The binder covered a patch of a Roadblock/LC7 domain-containing protein from a Gemmatimonadales bacterium, made up of a β-strand, nearby helices and a loop leading into the last helix.

Target sequence: MSPTNAVLERVTRVPGVRGSLLISGTDGLVVAERLMDGIDGRAIAALAANLIQRLVRATAGAGMRIPTFVHLRGNTGSVLAAPGRNDLVLVALAGVDANLGLARVEMLDAVGRLA

Starting nanobody (VHH): QVQLVESGGGLVQPGGSLRLSCAASGFTFSDASMNWYRQVPGQGLEWVTSITITGTTHYADSVKGRFTVSRDNPKSTVSLQMNSLKPEDTGVYYCMAYLVDFIGESHWGQGTQVTVSS

The predicted pose of the binder on its target:
Amino acid sequence: MSPTNAVLERVTRVPGVRGSLLISGTDGLVVAERLMDGIDGRAIAALAANLIQRLVRATAGAGMRIPTFVHLRGNTGSVLAAPGRNDLVLVALAGVDANLGLARVEMLDAVGRLA
Amino acid sequence: QVQLVESGGGLVQPGGSLRLSCAASGFTFSDASMNWYRQVPGQGLEWVTSITITGTTHYADSVKGRFTVSRDNPKSTVSLQMNSLKPEDTGVYYCMAYLVDFIGESHWGQGTQVTVSS
């Protein structure tokens, strides 16, 4: 099993996580995905990349680094993002009752292993 | 300032019970997902259980059926009832709060020691 697939599988196993993606932060291209049926991975990747690009520009202008973890709340769940090295961003889709604390821990560990 | 204070740890014989408590302050408790972790000697942190803002619970396989997590939002506390304790449950138990905000802030307590030994 490839390191990227192993990372996505581990994150997706967190209770209440519906799927995960590894994307390019610069262009929003999906590098790898593990998603439940009916989830539009390209739409989620585009959202996450746009957010990360805006954060990079804003923080650079202020002399700051981007956050290591981002949580976007929605009505039916959340999008979680952890920027990593090499232009990669790990993204997870969390349902309303997801184990968010475990998801954060697993995602930060996973993104640190990807190099 | 966010504070999490664990209590209720101690020495207990195998098969015994303990109830841990975590008192929270400095944030809106009802908006936090609450978690218990443990540090077993010579090992890393191990996730034990979580309770979401809606009260949904999750348990590690090693504690299912023996441990019960609960929260009391008016009192800003989360509790862990531990039954049928085993020597392998020995460790420092940490309360952790995941605040549902833009950066998913996480805060940790200082821990309470649980020792299961004959």

Numbering runs sequentially along each chain and follows no antibody scheme. All structures and changes in binding described here were predicted, not measured.

At the start, the binder's CDR2 lay against the target loop bearing Asp97 and Asn99, while CDR3 reached from the target's strand at His71 to its helix at Arg104. Each variant was built on and compared with the reference, the best design up to that point.

## Variant 1: S50N+Y98E

The S50N+Y98E variant was predicted to bind far less strongly than the reference. Binder Ser50 had hydrogen-bonded to target Asn99. Binder Tyr98, in CDR3, had rested against target Phe69, His71, Leu100, Gly101 and Arg104, with a hydrogen bond to His71. No reliable pose emerged, so the new contacts are unknown, but a charged glutamate would probably fill this partly hydrophobic site poorly.

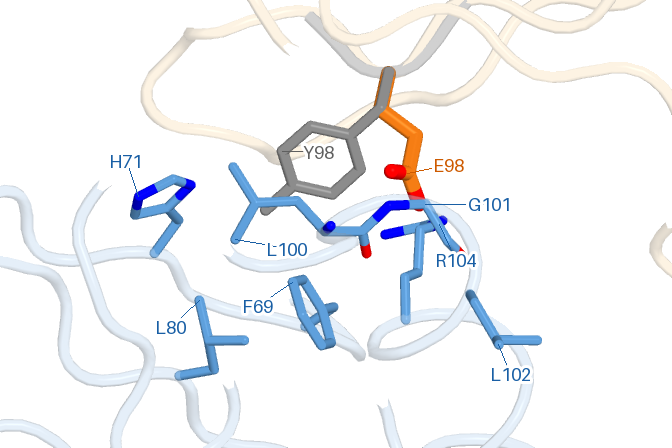
Y98E laid onto the earlier pose near target Phe69, His71 and Arg104, with the old side chain gray, the new one orange and target residues blue. Dashes in these pictures mark polar contacts in a single prediction; some don't hold up in repeat predictions, and the text doesn't count them.

## Variant 2: T52K+Y98E

With T52K+Y98E in place, predicted binding fell sharply. Binder Thr52 in CDR2 had touched target Asp97, and a lysine might have complemented that acid, but the complex could not be modelled with confidence. The repeated loss of the tyrosine was a plausible cause.

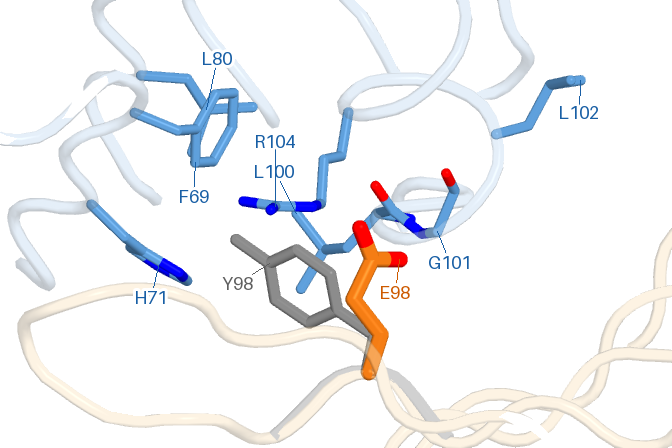
Y98E overlaid on the earlier pose, among target Phe69, His71, Leu100 and Arg104.

## Variant 3: T56K+S106D

What T56K+S106D produced was much weaker predicted binding. Binder Thr56 had hydrogen-bonded to target Asp97, and binder Ser106 to target Arg104. Both changes offered a charge opposite to the partner's, yet no dependable pose resulted. The small hydroxyl side chains may have offered a fit that charge could not replace.

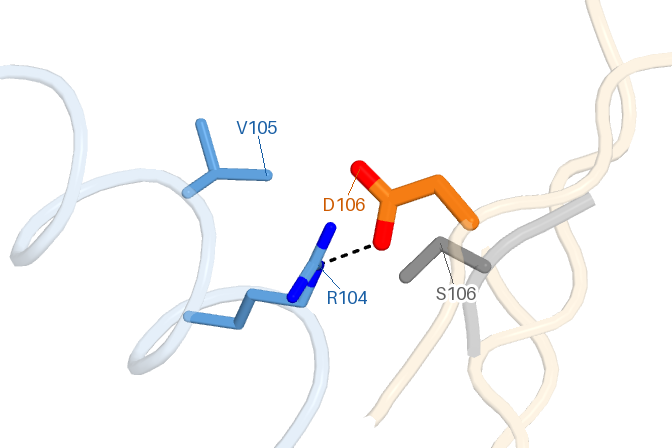
S106D beside target Arg104 and Val105.

## Variant 4: Y98E+V100E

In the prediction, Y98E+V100E bound far less strongly than the reference. Binder Val100 had lain against target His71 and Arg73, and the binder's Tyr98 was again removed. The binder's placement was uncertain. Two new acids close together in CDR3 may have been too costly to bury, even near arginines.

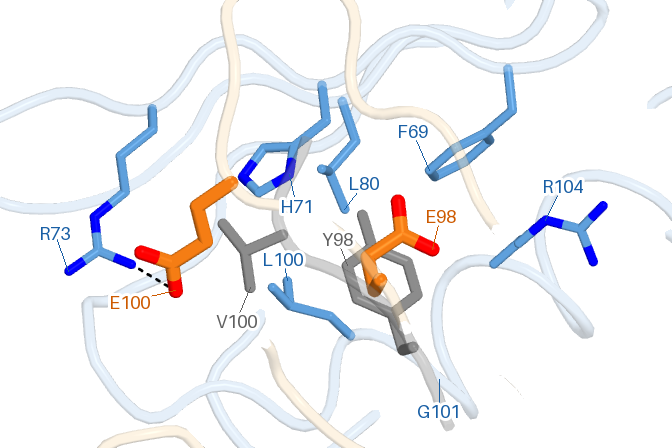
Y98E and V100E with target Phe69, His71, Arg73 and Arg104.

## Variant 5: S33E+N35L

With S33E+N35L in place, predicted binding rose. In the binder's CDR1, Ser33 had made no lasting contact and Asn35 had only grazed target Asn99 and Gly101. The new Glu33 lay against target Asn99 and Leu100 and hydrogen-bonded to the backbone of Leu100 and Gly101, while the new Leu35 settled against Gly101.

Backbone NH groups at the start of a helix welcome acceptors, and glycine leaves room for a nonpolar neighbor, so either change could have helped. Both were carried forward in the new reference.

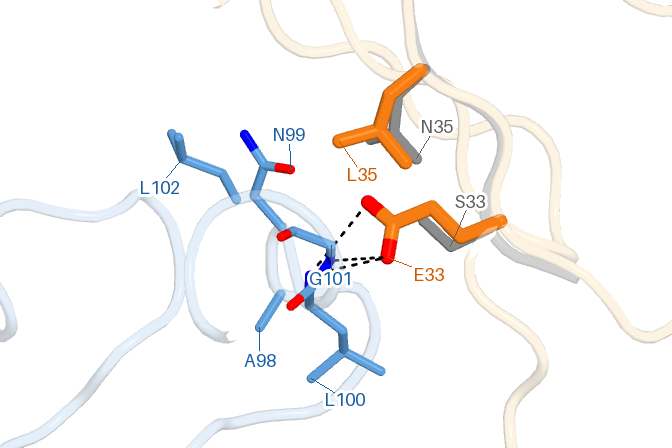
S33E and N35L next to target Asn99, Leu100 and Gly101.

## Variant 6: T52N+M96N

The result of T52N+M96N was weaker computed binding. Binder Asn52 kept the threonine's hydrogen bond to target Asp97 but not its packing. Binder Met96 in CDR3 had brushed target Gly101 and Val105, whereas asparagine made no consistent contact. The hydrogen bond from binder Ser106 to target Arg104 also disappeared. These small losses may have added up.

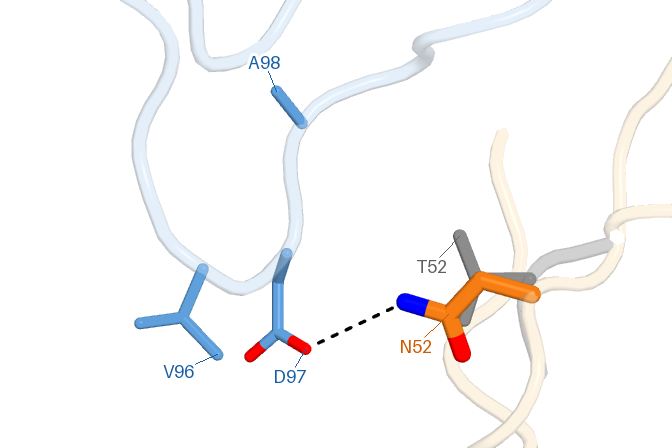
T52N beside target Val96, Asp97 and Ala98.

## Variant 7: E33T+S106D

It seemed from the prediction that E33T+S106D bound far less strongly than the reference. Binder Thr33, apparently too short, lost the glutamate's packing and its hydrogen bonds to the backbone of target Leu100 and Gly101. Binder Phe102 also lost contact with target Val70. Binder Asp106 did form a salt bridge with target Arg104 in place of the serine's hydrogen bond, but this did not rescue the variant.

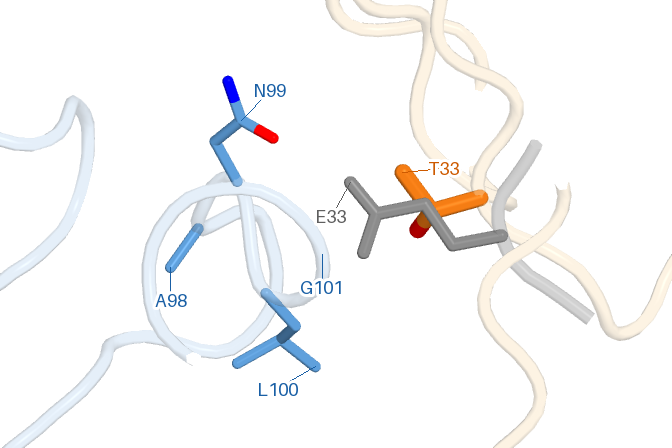
E33T facing target Ala98, Asn99, Leu100 and Gly101.

## Variant 8: V100M+D101S

With V100M+D101S, modelled binding rose. Binder Met100 kept the valine's contacts with target His71 and Arg73 and also reached target Leu100, as a longer, flexible, nonpolar side chain can. Binder Ser101, like the aspartate before it, only skimmed target His71, and binder Met96 now packed against target Gly101. Fuller packing was a likely explanation, though removing the charge may also have mattered. This variant became the reference.

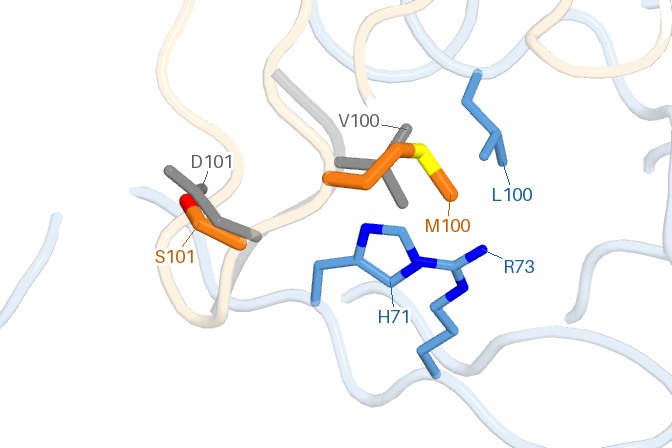
V100M and D101S near target His71, Arg73 and Leu100.

## Variant 9: E33Q+T54R

What E33Q+T54R produced was tighter predicted binding. Binder Gln33 retained the hydrogen bonds to the backbone of target Leu100 and Gly101 and added one to that of Ala98, while giving up packing on Asn99. Unlike glutamate, glutamine can donate as well as accept, which may suit this stretch of backbone.

In CDR2, binder Arg54 traded the threonine's hydrogen bond to target Asp97 for packing along Val96 and Asp97, with no salt bridge seen. The two contributions could not be separated, and both changes entered the reference.

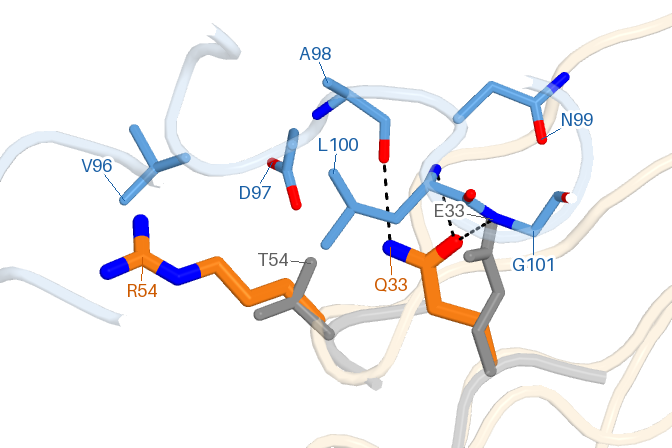
E33Q and T54R along the target stretch from Val96 to Gly101.

## Variant 10: Y98P+F102Y

The Y98P+F102Y variant was expected to bind far less strongly than the reference. Binder Phe102 in CDR3 had nestled against target Leu55, Val70 and Leu72, its backbone hydrogen-bonded to that of His71. No credible pose was found. Tyrosine would bring a hydroxyl into that greasy site, while proline at binder position 98 would remove the aromatic ring and constrain the backbone.

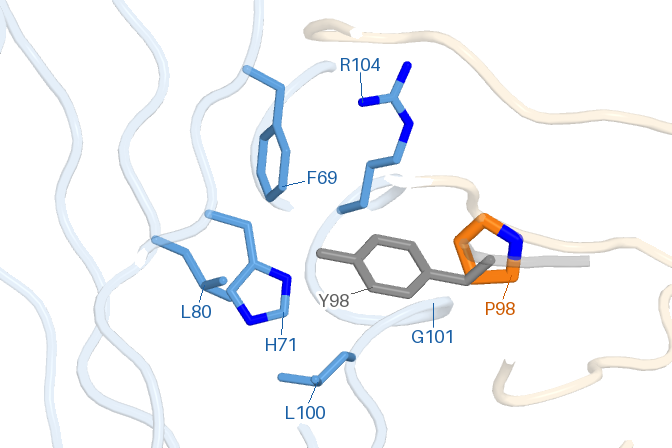
Y98P laid onto the earlier pose, near target Phe69, His71 and Leu100.

## Variant 11: T52K+F102S

With T52K+F102S in place, computed binding dropped steeply, and the pose was unresolved. Serine at binder position 102 would leave the target's hydrophobic site largely empty. Lysine could not be cleared of blame, since it displaced binder Thr52, which both packed against and hydrogen-bonded to target Asp97.

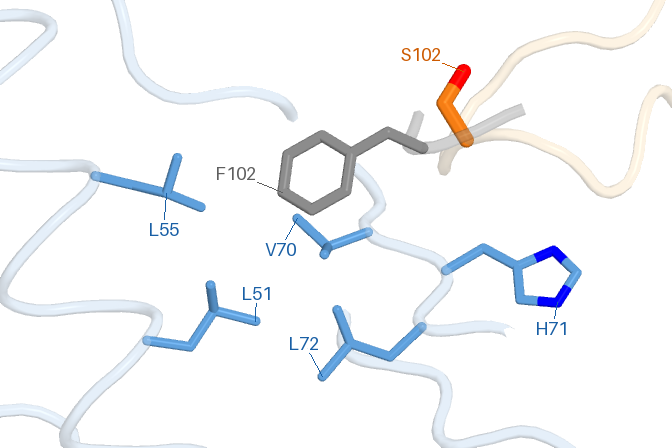
F102S superposed on the earlier pose, beside target Leu55, Val70 and Leu72.

## Variant 12: T52I+E105D

T52I+E105D left predicted binding about level, and the reference was retained. Binder Ile52 still packed against target Asp97 without the threonine's hydrogen bond, though binder Arg54 lost its contact with that residue. In CDR3, binder Glu105 had hardly touched target Arg104, and aspartate made no stable contact. A β-branched shape at position 52 may therefore have counted for more than the hydroxyl.

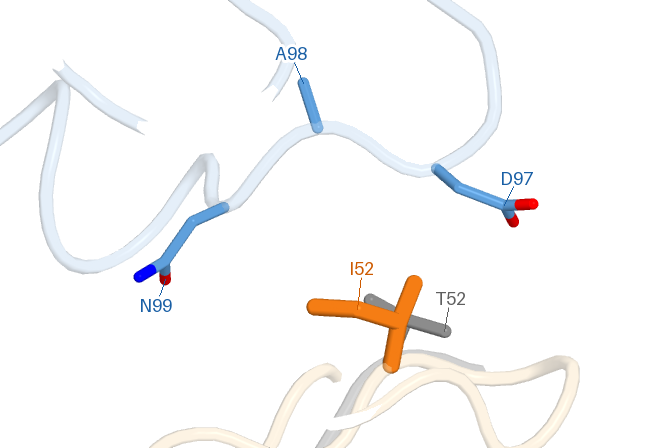
T52I next to target Asp97, Ala98 and Asn99.

## Variant 13: Y98L+G104E

The model suggested that Y98L+G104E bound far less strongly than the reference, and it gave no trustworthy pose. Leucine kept binder position 98 hydrophobic but lacked the flat ring and the hydrogen bond to target His71. Binder Gly104 had bonded to target Arg104 through its backbone, and adding a side chain may have disturbed that part of CDR3.

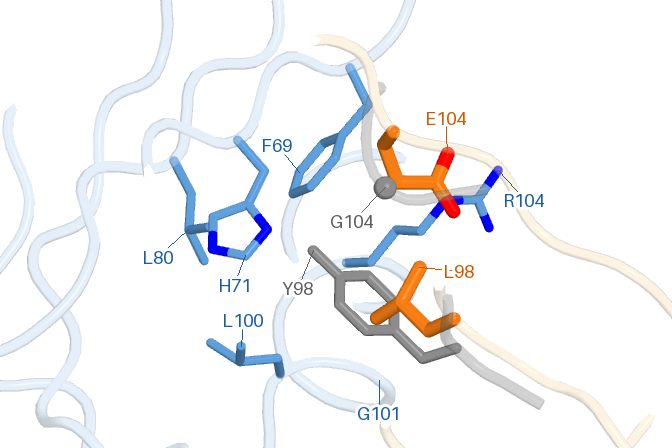
Y98L and G104E with target Phe69, His71, Leu100 and Arg104.

## Variant 14: S50H+F102N

With S50H+F102N in place, predicted binding fell a long way. The binder could not be placed reliably. Histidine may have crowded the spot where binder Ser50 bonded to target Asn99, and polar asparagine was probably a poor substitute for binder Phe102 against the target's leucines and valine.

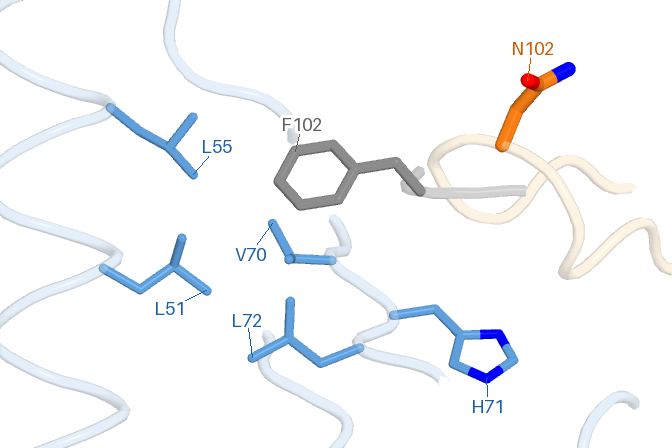
F102N laid onto the earlier pose, near target Leu55, Val70 and Leu72.

## Variant 15: Y98S+I103F

What Y98S+I103F gave was much weaker modelled binding. Binder Ser98 only grazed target Leu100, Gly101 and Arg104, losing the tyrosine's contacts with Phe69 and His71. Binder Phe103 touched target Pro67 as isoleucine had, but lacked its backbone hydrogen bond to Arg104. Binder Met96 also came away from target Gly101. The space left by the tyrosine probably loosened the surrounding interface.

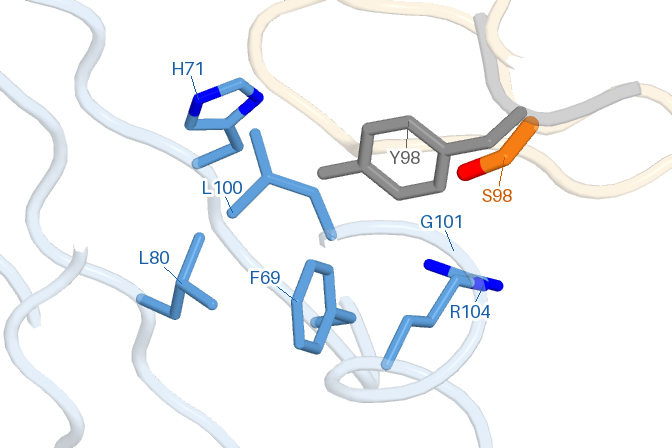
Y98S among target Phe69, His71, Leu100, Gly101 and Arg104.

## Variant 16: F102P+I103Y

The F102P+I103Y variant was predicted to bind less strongly than the reference. Binder Pro102 preserved the backbone hydrogen bond with target His71 but lost the packing against Leu55, Val70 and Leu72. Binder Tyr103 kept the isoleucine's contacts with target Pro67 and Arg104, which made the missing phenylalanine ring the likelier cause.

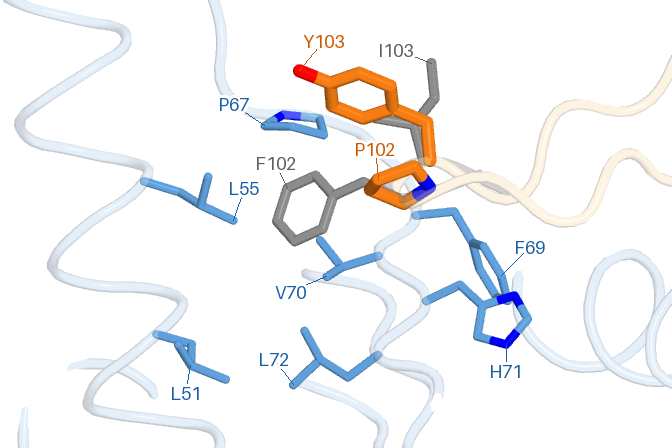
F102P and I103Y near target Leu55, Pro67, Val70, His71 and Leu72.

## The best design and what the target wants

Variant 9 was the best overall, carrying S33Q+N35L+T54R+V100M+D101S relative to the start. It was predicted to bind far more strongly than the starting nanobody, and its confidently modelled interface included a salt bridge from binder Asp31 to target Arg73.

Final sequence: QVQLVESGGGLVQPGGSLRLSCAASGFTFSDAQMLWYRQVPGQGLEWVTSITIRGTTHYADSVKGRFTVSRDNPKSTVSLQMNSLKPEDTGVYYCMAYLMSFIGESHWGQGTQVTVSS

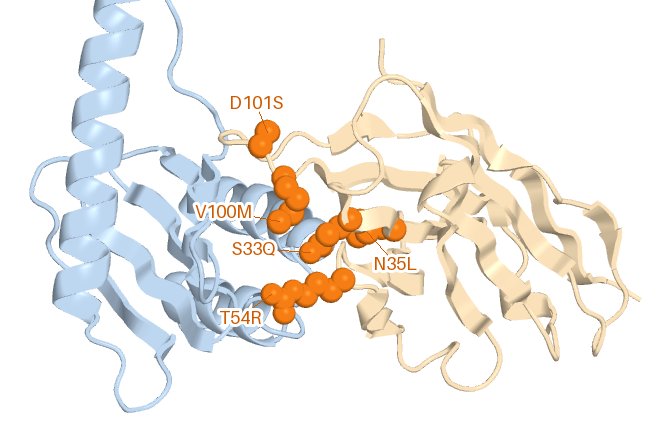
The whole final complex, with the target pale blue, the binder pale orange and side chains that differ from the start as orange spheres.

The predictions favored two aromatic anchors in the binder's CDR3: Tyr98 against target Phe69, His71 and the start of the last helix, and Phe102 against target Leu55, Val70 and Leu72. Every variant that replaced either fared worse, although each also carried a second change.

Around these anchors, they favored a long polar side chain at binder position 33 to reach the target backbone from Ala98 to Gly101, with glutamine in the best design. Nonpolar side chains at binder positions 35, 96 and 100 suited target Gly101 and Leu100. Facing target Asp97, threonine or isoleucine served at binder position 52, alongside Arg54 and Thr56. Binder Ser50 met target Asn99, while Ser106 and the backbone of Ile103 and Gly104 held target Arg104.

The predictions argued against shrinking the anchors or making them more polar, against shortening binder position 33, and against relying on opposite charges alone. Variants with lysine at binder position 52 or 56, or with a new acid at 98, 100, 104 or 106, all did poorly.